Scientist: The target is a DUF4314 domain-containing protein from Bacillota: MRDEIAKAKATYLAGMRVRLVKMDDIQAPPIGTEGTVRGVDDIGSVMVAWDNGSGLNVVLGEDEIEVVK

The starting antibody Fv, numbered sequentially along each chain, is: VH: EVQLVQSGAEVKKPGESLKISCKGSGYDFSKYRTGWVRQMPGKGLEWMGIIYLKLSIIRYSPSFQGQVTISADKSISTAYLQWSSLKASDTAMYYCARVAKHSNEFPFWGQGTLVTVSS VL: DIVMTQSPDSLAVSLGERATINCKSSQSLSELLPIDNYLAWYQQKPGQPPKLLIYWVSTRASGVPDRFSGSGSGTDFTLTISSLQAEDVAVYYCQQGSSLTYTFGQGTKVEIK

Structure prediction before any mutation:
């Protein structure tokens, strides 16, 4: 748990493709939207450029994404 | 009805300790990041640091690392900003602010706590 | 860190006229951030906390009048008040919000001419 940032940095490399599984926000992309990882910050976010144009961060511990090949 | 209510104004002498508070209500405090912002008299806004309780993360601006301590008490939805030994240059208004859940702006601010440090 | 520099430091504008405030970042925000640039603008009146006006460069926060608009990309961003009202006398700050750091511009004071 305390190393969740380190695990996320090892899992979500810049340029990886991900798919949105869960995000409870009225501005969230539709579930299943794909995006490109920009990086993982030190305050609990995976930064993603979503294909629909959204820039909403993925909040570790709250939201869910999965890696796409 | 998101609210951030800060502790009252403080008048202190150099070398004294101080801990000021910011109580969040109307939301799940542990799920949002809370930041502290300094404003020196007649000056602009300076980000000091952020706390995110869900992941037990505290992050300081490089300018404030080692100068202050940020902490929180989950049971009372309260963040703290603390000095072990105040300096006259710590005289300022201190705001807490809640970061947007999935973005990086500050949509909600406390009313501010004025700290005056003088001999 | 990204330095945000505002211009001018102060601005006097007649009631009903256009006020324009510029904010320049030391690095391109479109290259550092996702497609929705994390650039925001705040208004601060004397004795009050800052109030969010604009986020994501150009999106007005709830309750913010249409006379406030934001624009820009890369390193250059602008806040425009299309027809200055008396209640718009304040200091305005830009803010970049990369998730690694948050930095504010030094502020621009807007006054009635």
């Amino acid at each position: 748990m305390r190393d969740e940032i380190a695990k996320a940095k090892a899992t979500y490399l810049a340029g990886m493709r991900v798919r949105l599984v869960k995000m409870d926000d009225i501005q969230a992309p539709p579930i299943g939207t794909e995006g490109t990882v920009r990086g993982v910050d030190d305050i609990g976010s995976v930064m993603v450029a979503w294909d629909n144009g959204s820039g909403l961060n993925v909040v570790l511990g709250e939201d869910e994404i999965e890696v796409v090949k | 009805e998101v609210q951030l209510v800060q502790s009252g104004a403080e008048v202190k002498k150099p070398g004294e300790s101080l801990k000021i508070s910011c109580k969040g209500s109307g939301y799940d405090f542990s799920k949002y990041r809370t930041g502290w912002v300094r404003q020196m008299p007649g000056k602009g806004l300076e980000w000091m640091g952020i706390i995110y309780l869900k992941l037990s993360i505290i992050r300081y601006s490089p300018s404030f690392q080692g100068q202050v301590t940020i902490s929180a008490d989950k049971s009372i939805s309260t963040a703290y900003l603390q000095w072990s030994s105040l300096k006259a240059s710590d005289t300022a208004m201190y705001y807490c602010a809640r970061v947007a859940k999935h973005s990086n702006e500050f949509p909600f601010w406390g009313q501010g706590t004025l700290v005056t440090v003088s001999s | 860190d990204i330095v945000m520099t505002q211009s001018p430091d102060s601005l006097a504008v007649s009631l009903g006229e256009r006020a324009t405030i510029n904010c320049k970042s030391s690095q391109s925000l479109s290259e550092l951030l996702p497609i929705d640039n994390y650039l925001a603008w705040y208004q601060q009146k004397p004795g009050q906390p800052p109030k969010l006006l604009i986020y994501w460069v150009s999106t007005r926060a709830s309750g913010v009048p249409d006379r406030f608009s934001g624009s820009g990309s890369g390193t250059d961003f602008t806040l425009t008040i299309s027809s200055l009202q008396a209640e718009d006398v304040a200091v305005y700050y830009c803010q970049q919000g990369s998730s690694l750091t948050y930095t504010f511009g030094q502020g621009t004071k807007v006054e009635i001419k």

Colleague: All structures and binding effects here are computed, not measured.

Scientist: The first variant changes heavy K to E at position 31 and heavy S to I at 103. K31 rests against target E62, and S103 grazes target N57. Is predicted affinity enhanced over the start?

Colleague: No, diminished, so the start remains the current lead. Heavy E31 puts a negative charge beside target E62, and repulsion is a likely cause, though I103, which only brushes target L56 and N57, may contribute.

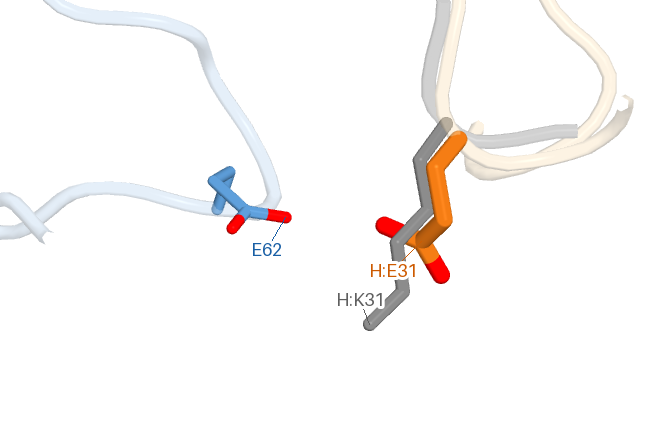
Heavy K to E at 31 beside target E62, with the old side chain gray, the new one orange and target residues blue. In every panel, a dashed line is a polar contact in that particular model; a bond that most other predictions lack is treated as absent in the text.

Scientist: Take light L to I at 33 and L to T at 100. L33 skims target R38, while L100 lies against target D41 and D42. Does this tend to improve or spoil binding?

Colleague: It is predicted to do neither, so neither change stays. I33 remains loosely engaged, and the smaller T100 holds D42 but loses D41.

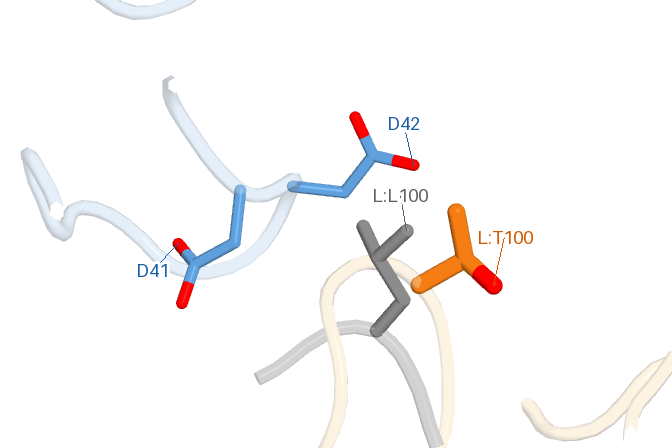
Light L to T at 100, with target D41 and D42.

Scientist: Consider light P to G at 34 and I to G at 35. P34 contacts target A49, and I35 grazes target A49 and G55. Should this bind worse than the current lead?

Colleague: No, it should bind better, and it becomes the current lead. The glycines touch little, but light L32 and L33 gain backbone hydrogen bonds to target R38, and L33 meets target G39. Added flexibility probably lets this loop, CDR-L1, settle against the target's strand.

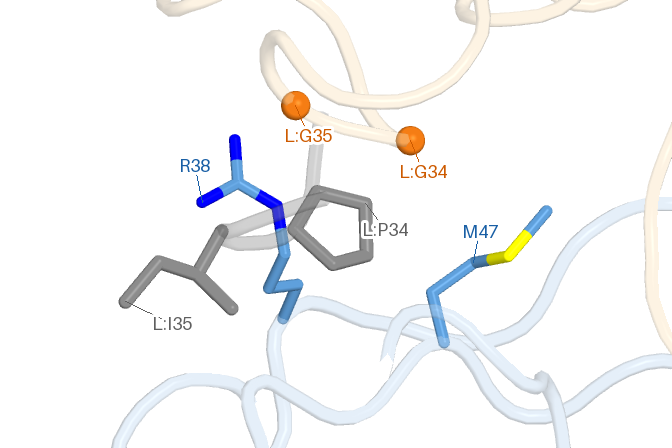
Light P to G at 34 and I to G at 35 near target R38 and M47, with the old binder laid onto the new pose.

Scientist: What happens with heavy K to R at 31 and I to L at 50? K31 sits against target E62, and I50 against target I43.

Colleague: Predicted binding improves, and both carry forward. R31 forms a salt bridge with E62, although heavy K54 loses its own, and L50 keeps the I43 contact. Arginine's broad charged tip may suit E62, but the credit can't be divided.

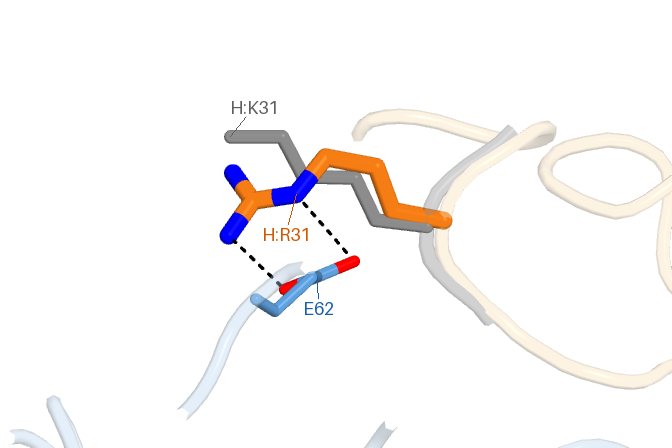
Heavy K to R at 31, with target E62.

Scientist: Identify the impact of heavy N to R at 104 and light S to A at 98. N104 hydrogen-bonds to target N57; S98 has no lasting contact.

Colleague: Predicted binding strength increases, making this the current lead. R104, in CDR-H3, forms a salt bridge with target D41 and leans on target M47, while heavy Y52 and light L100 gain contact with target I43. A98 still makes no steady contact, so the charge pair is the likelier explanation, though untested alone.

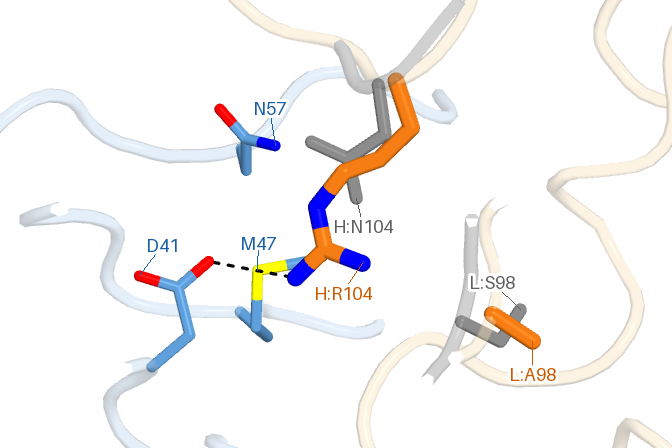
Heavy N to R at 104 and light S to A at 98, with target D41, M47 and N57.

Scientist: Next come heavy L to E at 55 and light Y to R at 38. L55 skims target M1, E4, I43 and G44. Y38 touches target M47 and G55, hydrogen-bonding to the G55 backbone. Is affinity enhanced?

Colleague: No, predicted affinity is comparable, and the current lead stands. Light R38 keeps the G55 bond and adds one to target N57. Heavy E55 contacts target I5 but nears the like-charged E4, so gains and costs may cancel.

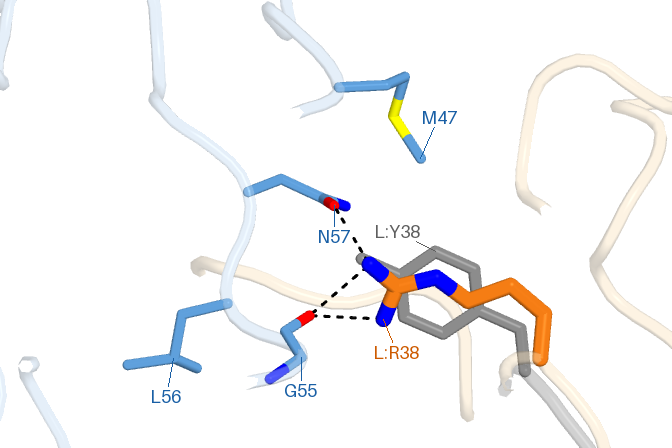
Light Y to R at 38, with target M47, G55, L56 and N57.

Scientist: Do heavy K to N at 101 and light W to L at 56 help or hurt? K101 forms a salt bridge with target E62, and W56 covers target Q27, G55 and L56.

Colleague: They are predicted to hurt, and are dropped. N101 touches target N57 and V59 instead of E62, and the leucine reaches only target L56. Losing either the charge or the broad ring could be responsible.

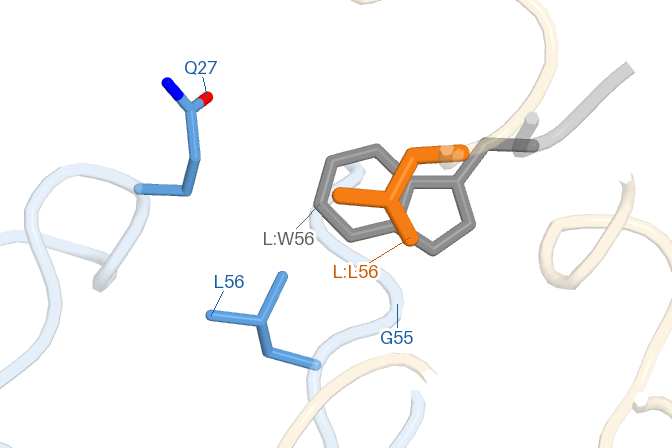
Light W to L at 56, with target Q27, G55 and L56.

Scientist: Suppose light N becomes Y at 37 and Y becomes N at 38. N37 brushes target G53 and G55, while Y38 holds target M47 and G55. Should binding be worse?

Colleague: No, it should be about the same, so the current lead stays. Y37 settles on target S54 and G55, perhaps compensating for N38, which hardly reaches M47.

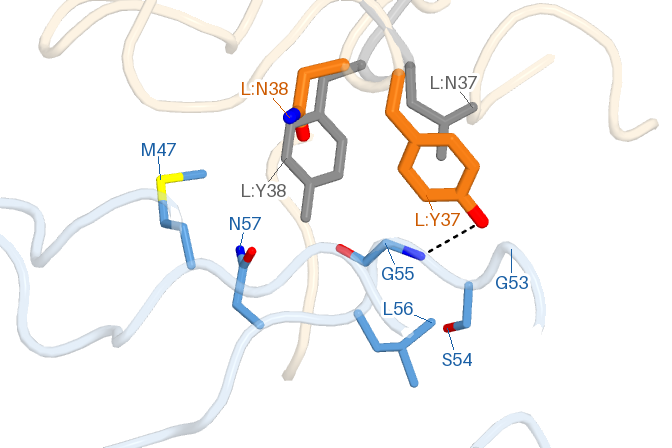
Light N to Y at 37 and Y to N at 38, with target M47 and G53 through N57.

Scientist: What happens with heavy R to M at 33 and H to F at 102? R33 touches target I43 and hydrogen-bonds to its backbone and to S45. H102 nestles among target M23, D25, L56, N57 and V59, hydrogen-bonding to D25, D63 and the N57 backbone.

Colleague: Predicted binding deteriorates sharply, ruling this variant out. No reliable bound arrangement emerges, so there are no new contacts to read. Neither replacement side chain can donate those hydrogen bonds, a plausible cause.

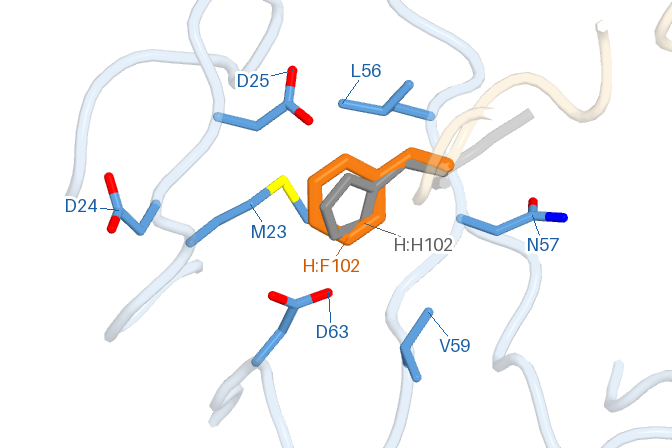
Heavy H to F at 102, with target M23, D24, D25, L56, N57, V59 and D63.

Scientist: Give me the impact of heavy R to N at 33 and L to I at 55. R33 grips target I43 and S45; L55 lightly touches target M1, E4, I43 and G44.

Colleague: Computed binding strength decreases, and both are discarded. I55 gains contact with target M1 and I5, but N33 merely grazes I43. Asparagine is polar, yet probably too short to make arginine's hydrogen bonds.

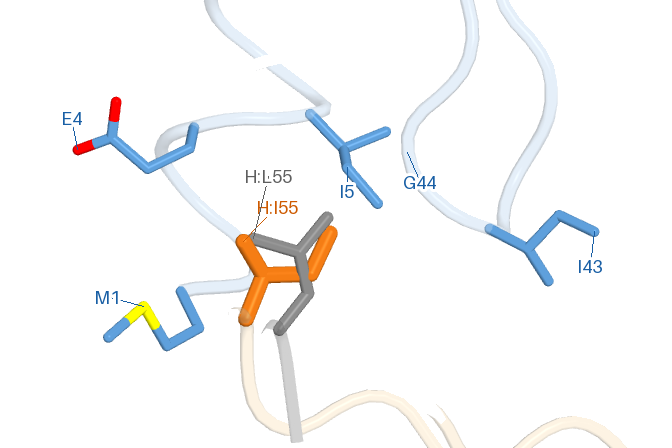
Heavy L to I at 55, with target M1, E4, I5, I43 and G44.

Scientist: Is affinity enhanced by heavy Y to S at 52 and K to T at 54? Y52 lies against target I43, and K54 against target G61 and E62.

Colleague: No, predicted affinity is diminished, so the current lead holds. T54 hydrogen-bonds to E62, but S52 scarcely reaches I43. That bond apparently can't make up for the lost ring and positive charge.

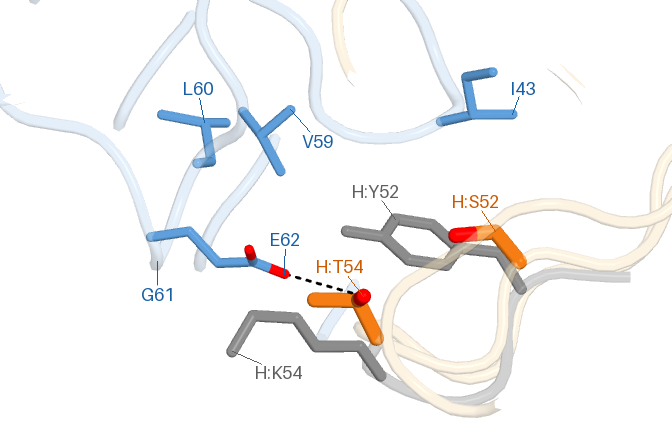
Heavy Y to S at 52 and K to T at 54, with target I43 and V59 through E62.

Scientist: Now pair heavy L to I at 55 with heavy R to E at 104. L55 is loosely engaged, while R104 pairs with target D41 and touches M47. Does that improve or spoil binding?

Colleague: It is predicted to spoil it, and neither is kept. I55 touches target M1 and I43. E104 hydrogen-bonds to target N57 but brings like charge near D41, and heavy R33 loses its hydrogen bonds. The charge reversal is the likelier culprit.

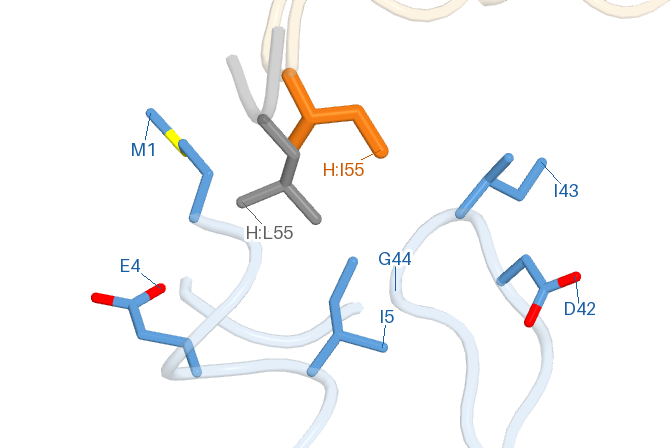
Heavy L to I at 55, with target M1, E4, I5, D42, I43 and G44.

Scientist: Heavy R31 and K101 both form salt bridges with target E62. Should R to H at 31 with K to N at 101 bind worse?

Colleague: Yes, it should bind far worse, so we keep the current lead. H31 still hydrogen-bonds to E62, but histidine is mostly neutral, and N101 makes only glancing contacts. Losing both salt bridges probably explains why this fares worse than the earlier N101 variant, which retains R31.

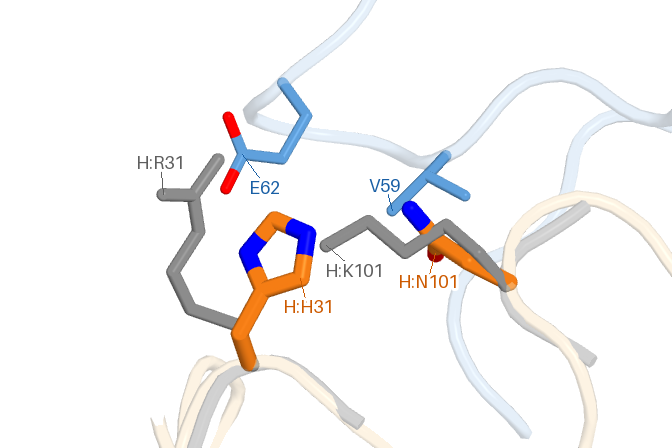
Heavy R to H at 31 and K to N at 101, with target V59 and E62.

Scientist: What about heavy K to G at 54 and light L to V at 33? K54 touches target G61 and E62. L33 spans target R38, G39, D41 and M47, with a backbone bond to R38.

Colleague: Predicted binding deteriorates, and both are set aside. G54 has no lasting contact, while V33 keeps the backbone bond but rests only on G39 and M47. Both side chains may simply be too small.

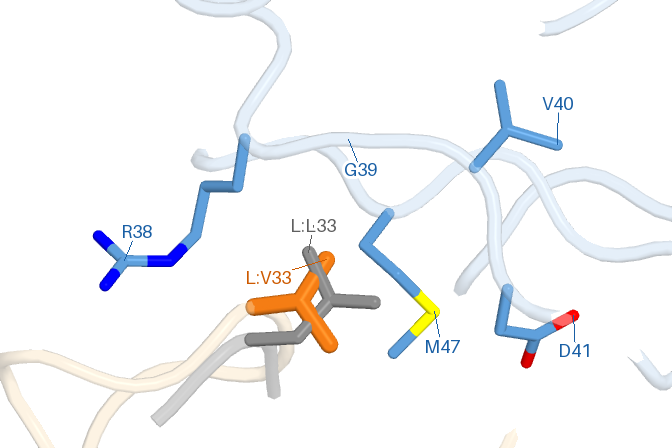
Light L to V at 33, with target R38 through D41 and M47.

Scientist: Identify the effect of heavy L to M at 50 and H to N at 102. L50 contacts target I43; H102 fills the site around target M23, D25, L56 and V59.

Colleague: Predicted binding strength decreases, leaving the current lead in place. M50 loses I43. N102 hydrogen-bonds to target N57 and D63 and touches L56, but gives up M23, D25 and V59. This site seems to need a ring's bulk as well as polarity.

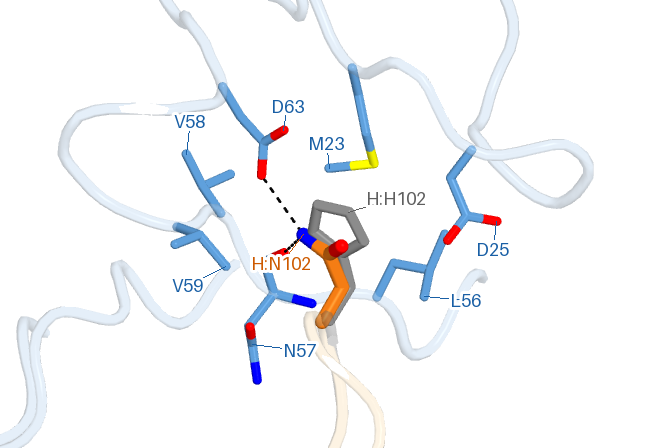
Heavy H to N at 102, with target M23, D25, L56 through V59 and D63.

Scientist: Do light Y to W at 38 and L to H at 100 enhance affinity? Y38 touches target M47 and bonds to the G55 backbone; L100 lies along target D41, D42 and I43.

Colleague: No, computed affinity is diminished, so neither stays. W38 loses the G55 bond. H100 gains hydrogen bonds to D42 but leaves I43, as do heavy Y52 and R33's side-chain packing. Exposing that hydrophobic residue may outweigh the new bonds.

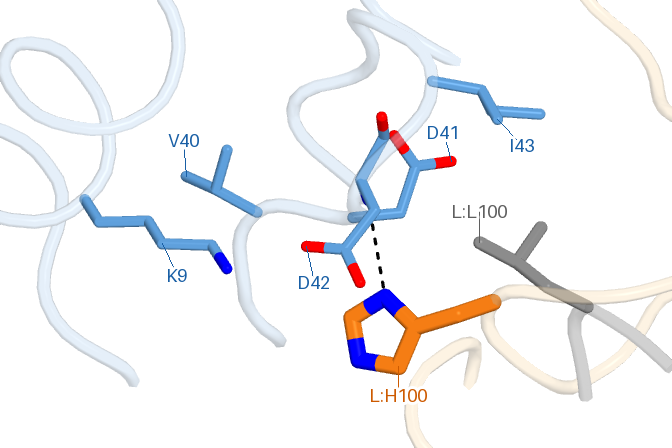
Light L to H at 100, with target K9 and V40 through I43.

Scientist: Take heavy Y to H at 52 and light G to Q at 35. Y52 presses on target I43, and G35 skims target R38. Does that help or spoil binding?

Colleague: It is expected to spoil it, and both are dropped. H52 only brushes target I43 and V59, heavy L50 also loses I43, and Q35 gains little. Poorer cover of I43 or a stiffer light loop could explain it.

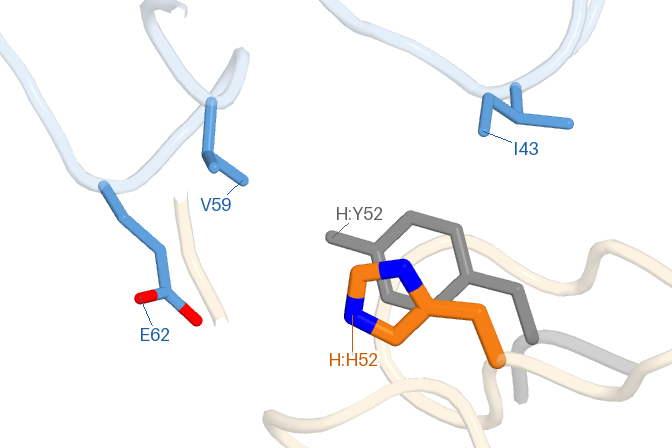
Heavy Y to H at 52, with target I43, V59 and E62.

Scientist: Should heavy L to M at 50 with light L to F at 33 bind worse? L50 meets target I43; L33 covers target R38, G39, D41 and M47 and bonds to R38.

Colleague: No, it should bind about the same, and the current lead stays. M50 hardly touches I43. F33 loses the backbone bond but adds target V40, perhaps an even trade.

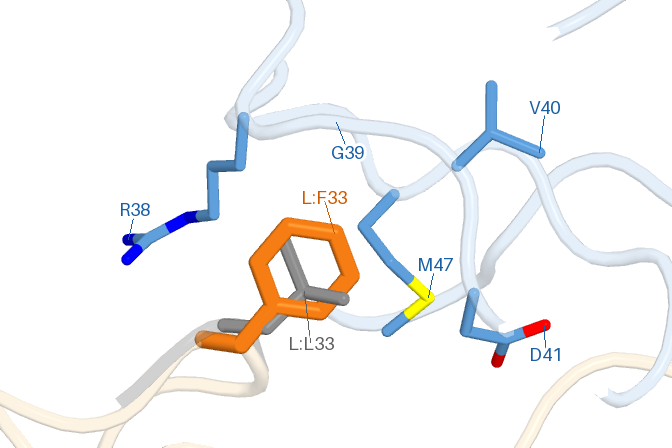
Light L to F at 33, with target R38 through D41 and M47.

Scientist: Which design is best overall?

Colleague: The one with heavy R31, L50 and R104 and light G34, G35 and A98. It has a confidently modelled interface and is predicted to bind far better than the start: VH: EVQLVQSGAEVKKPGESLKISCKGSGYDFSRYRTGWVRQMPGKGLEWMGLIYLKLSIIRYSPSFQGQVTISADKSISTAYLQWSSLKASDTAMYYCARVAKHSREFPFWGQGTLVTVSS VL: DIVMTQSPDSLAVSLGERATINCKSSQSLSELLGGDNYLAWYQQKPGQPPKLLIYWVSTRASGVPDRFSGSGSGTDFTLTISSLQAEDVAVYYCQQGASLTYTFGQGTKVEIK

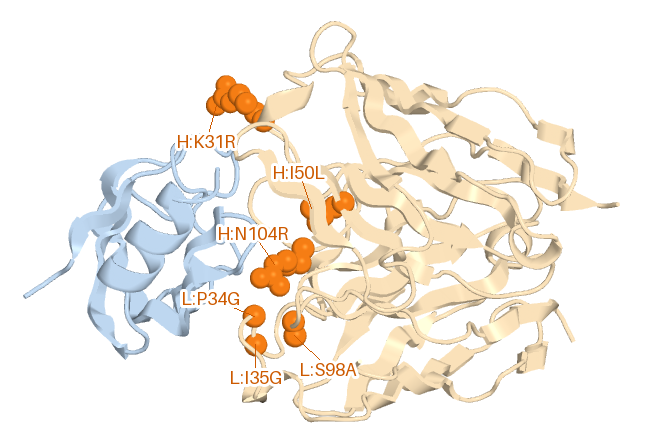
The final complex, with the target pale blue, the binder pale orange and side chains that differ from the start as orange spheres.

Scientist: What does this target want from a binder?

Colleague: The predictions favor positive side chains facing its acids: heavy R31 and K101 at target E62, with K54 alongside, heavy R104 at D41, and heavy R59 at D42. They favor heavy H102, a polar ring, between target D25 and D63, and the long heavy R33 reaching target S45 and the I43 backbone. Target I43 suits hydrophobic cover from heavy L50, Y52 and I57 and light L100.

In the light chain, they favor glycines at 34 and 35, which seem to let the backbone bond to target R38, a sizeable hydrophobic residue at 33, and W56 over target Q27, G55 and L56. Light 38 looks more tolerant.

Because changes come in pairs, these individual roles are inferences. With that caution, the predictions argue against acids at heavy 31 or 104, removing the charges around target E62, replacing heavy R33 or H102, and shrinking heavy Y52 or K54.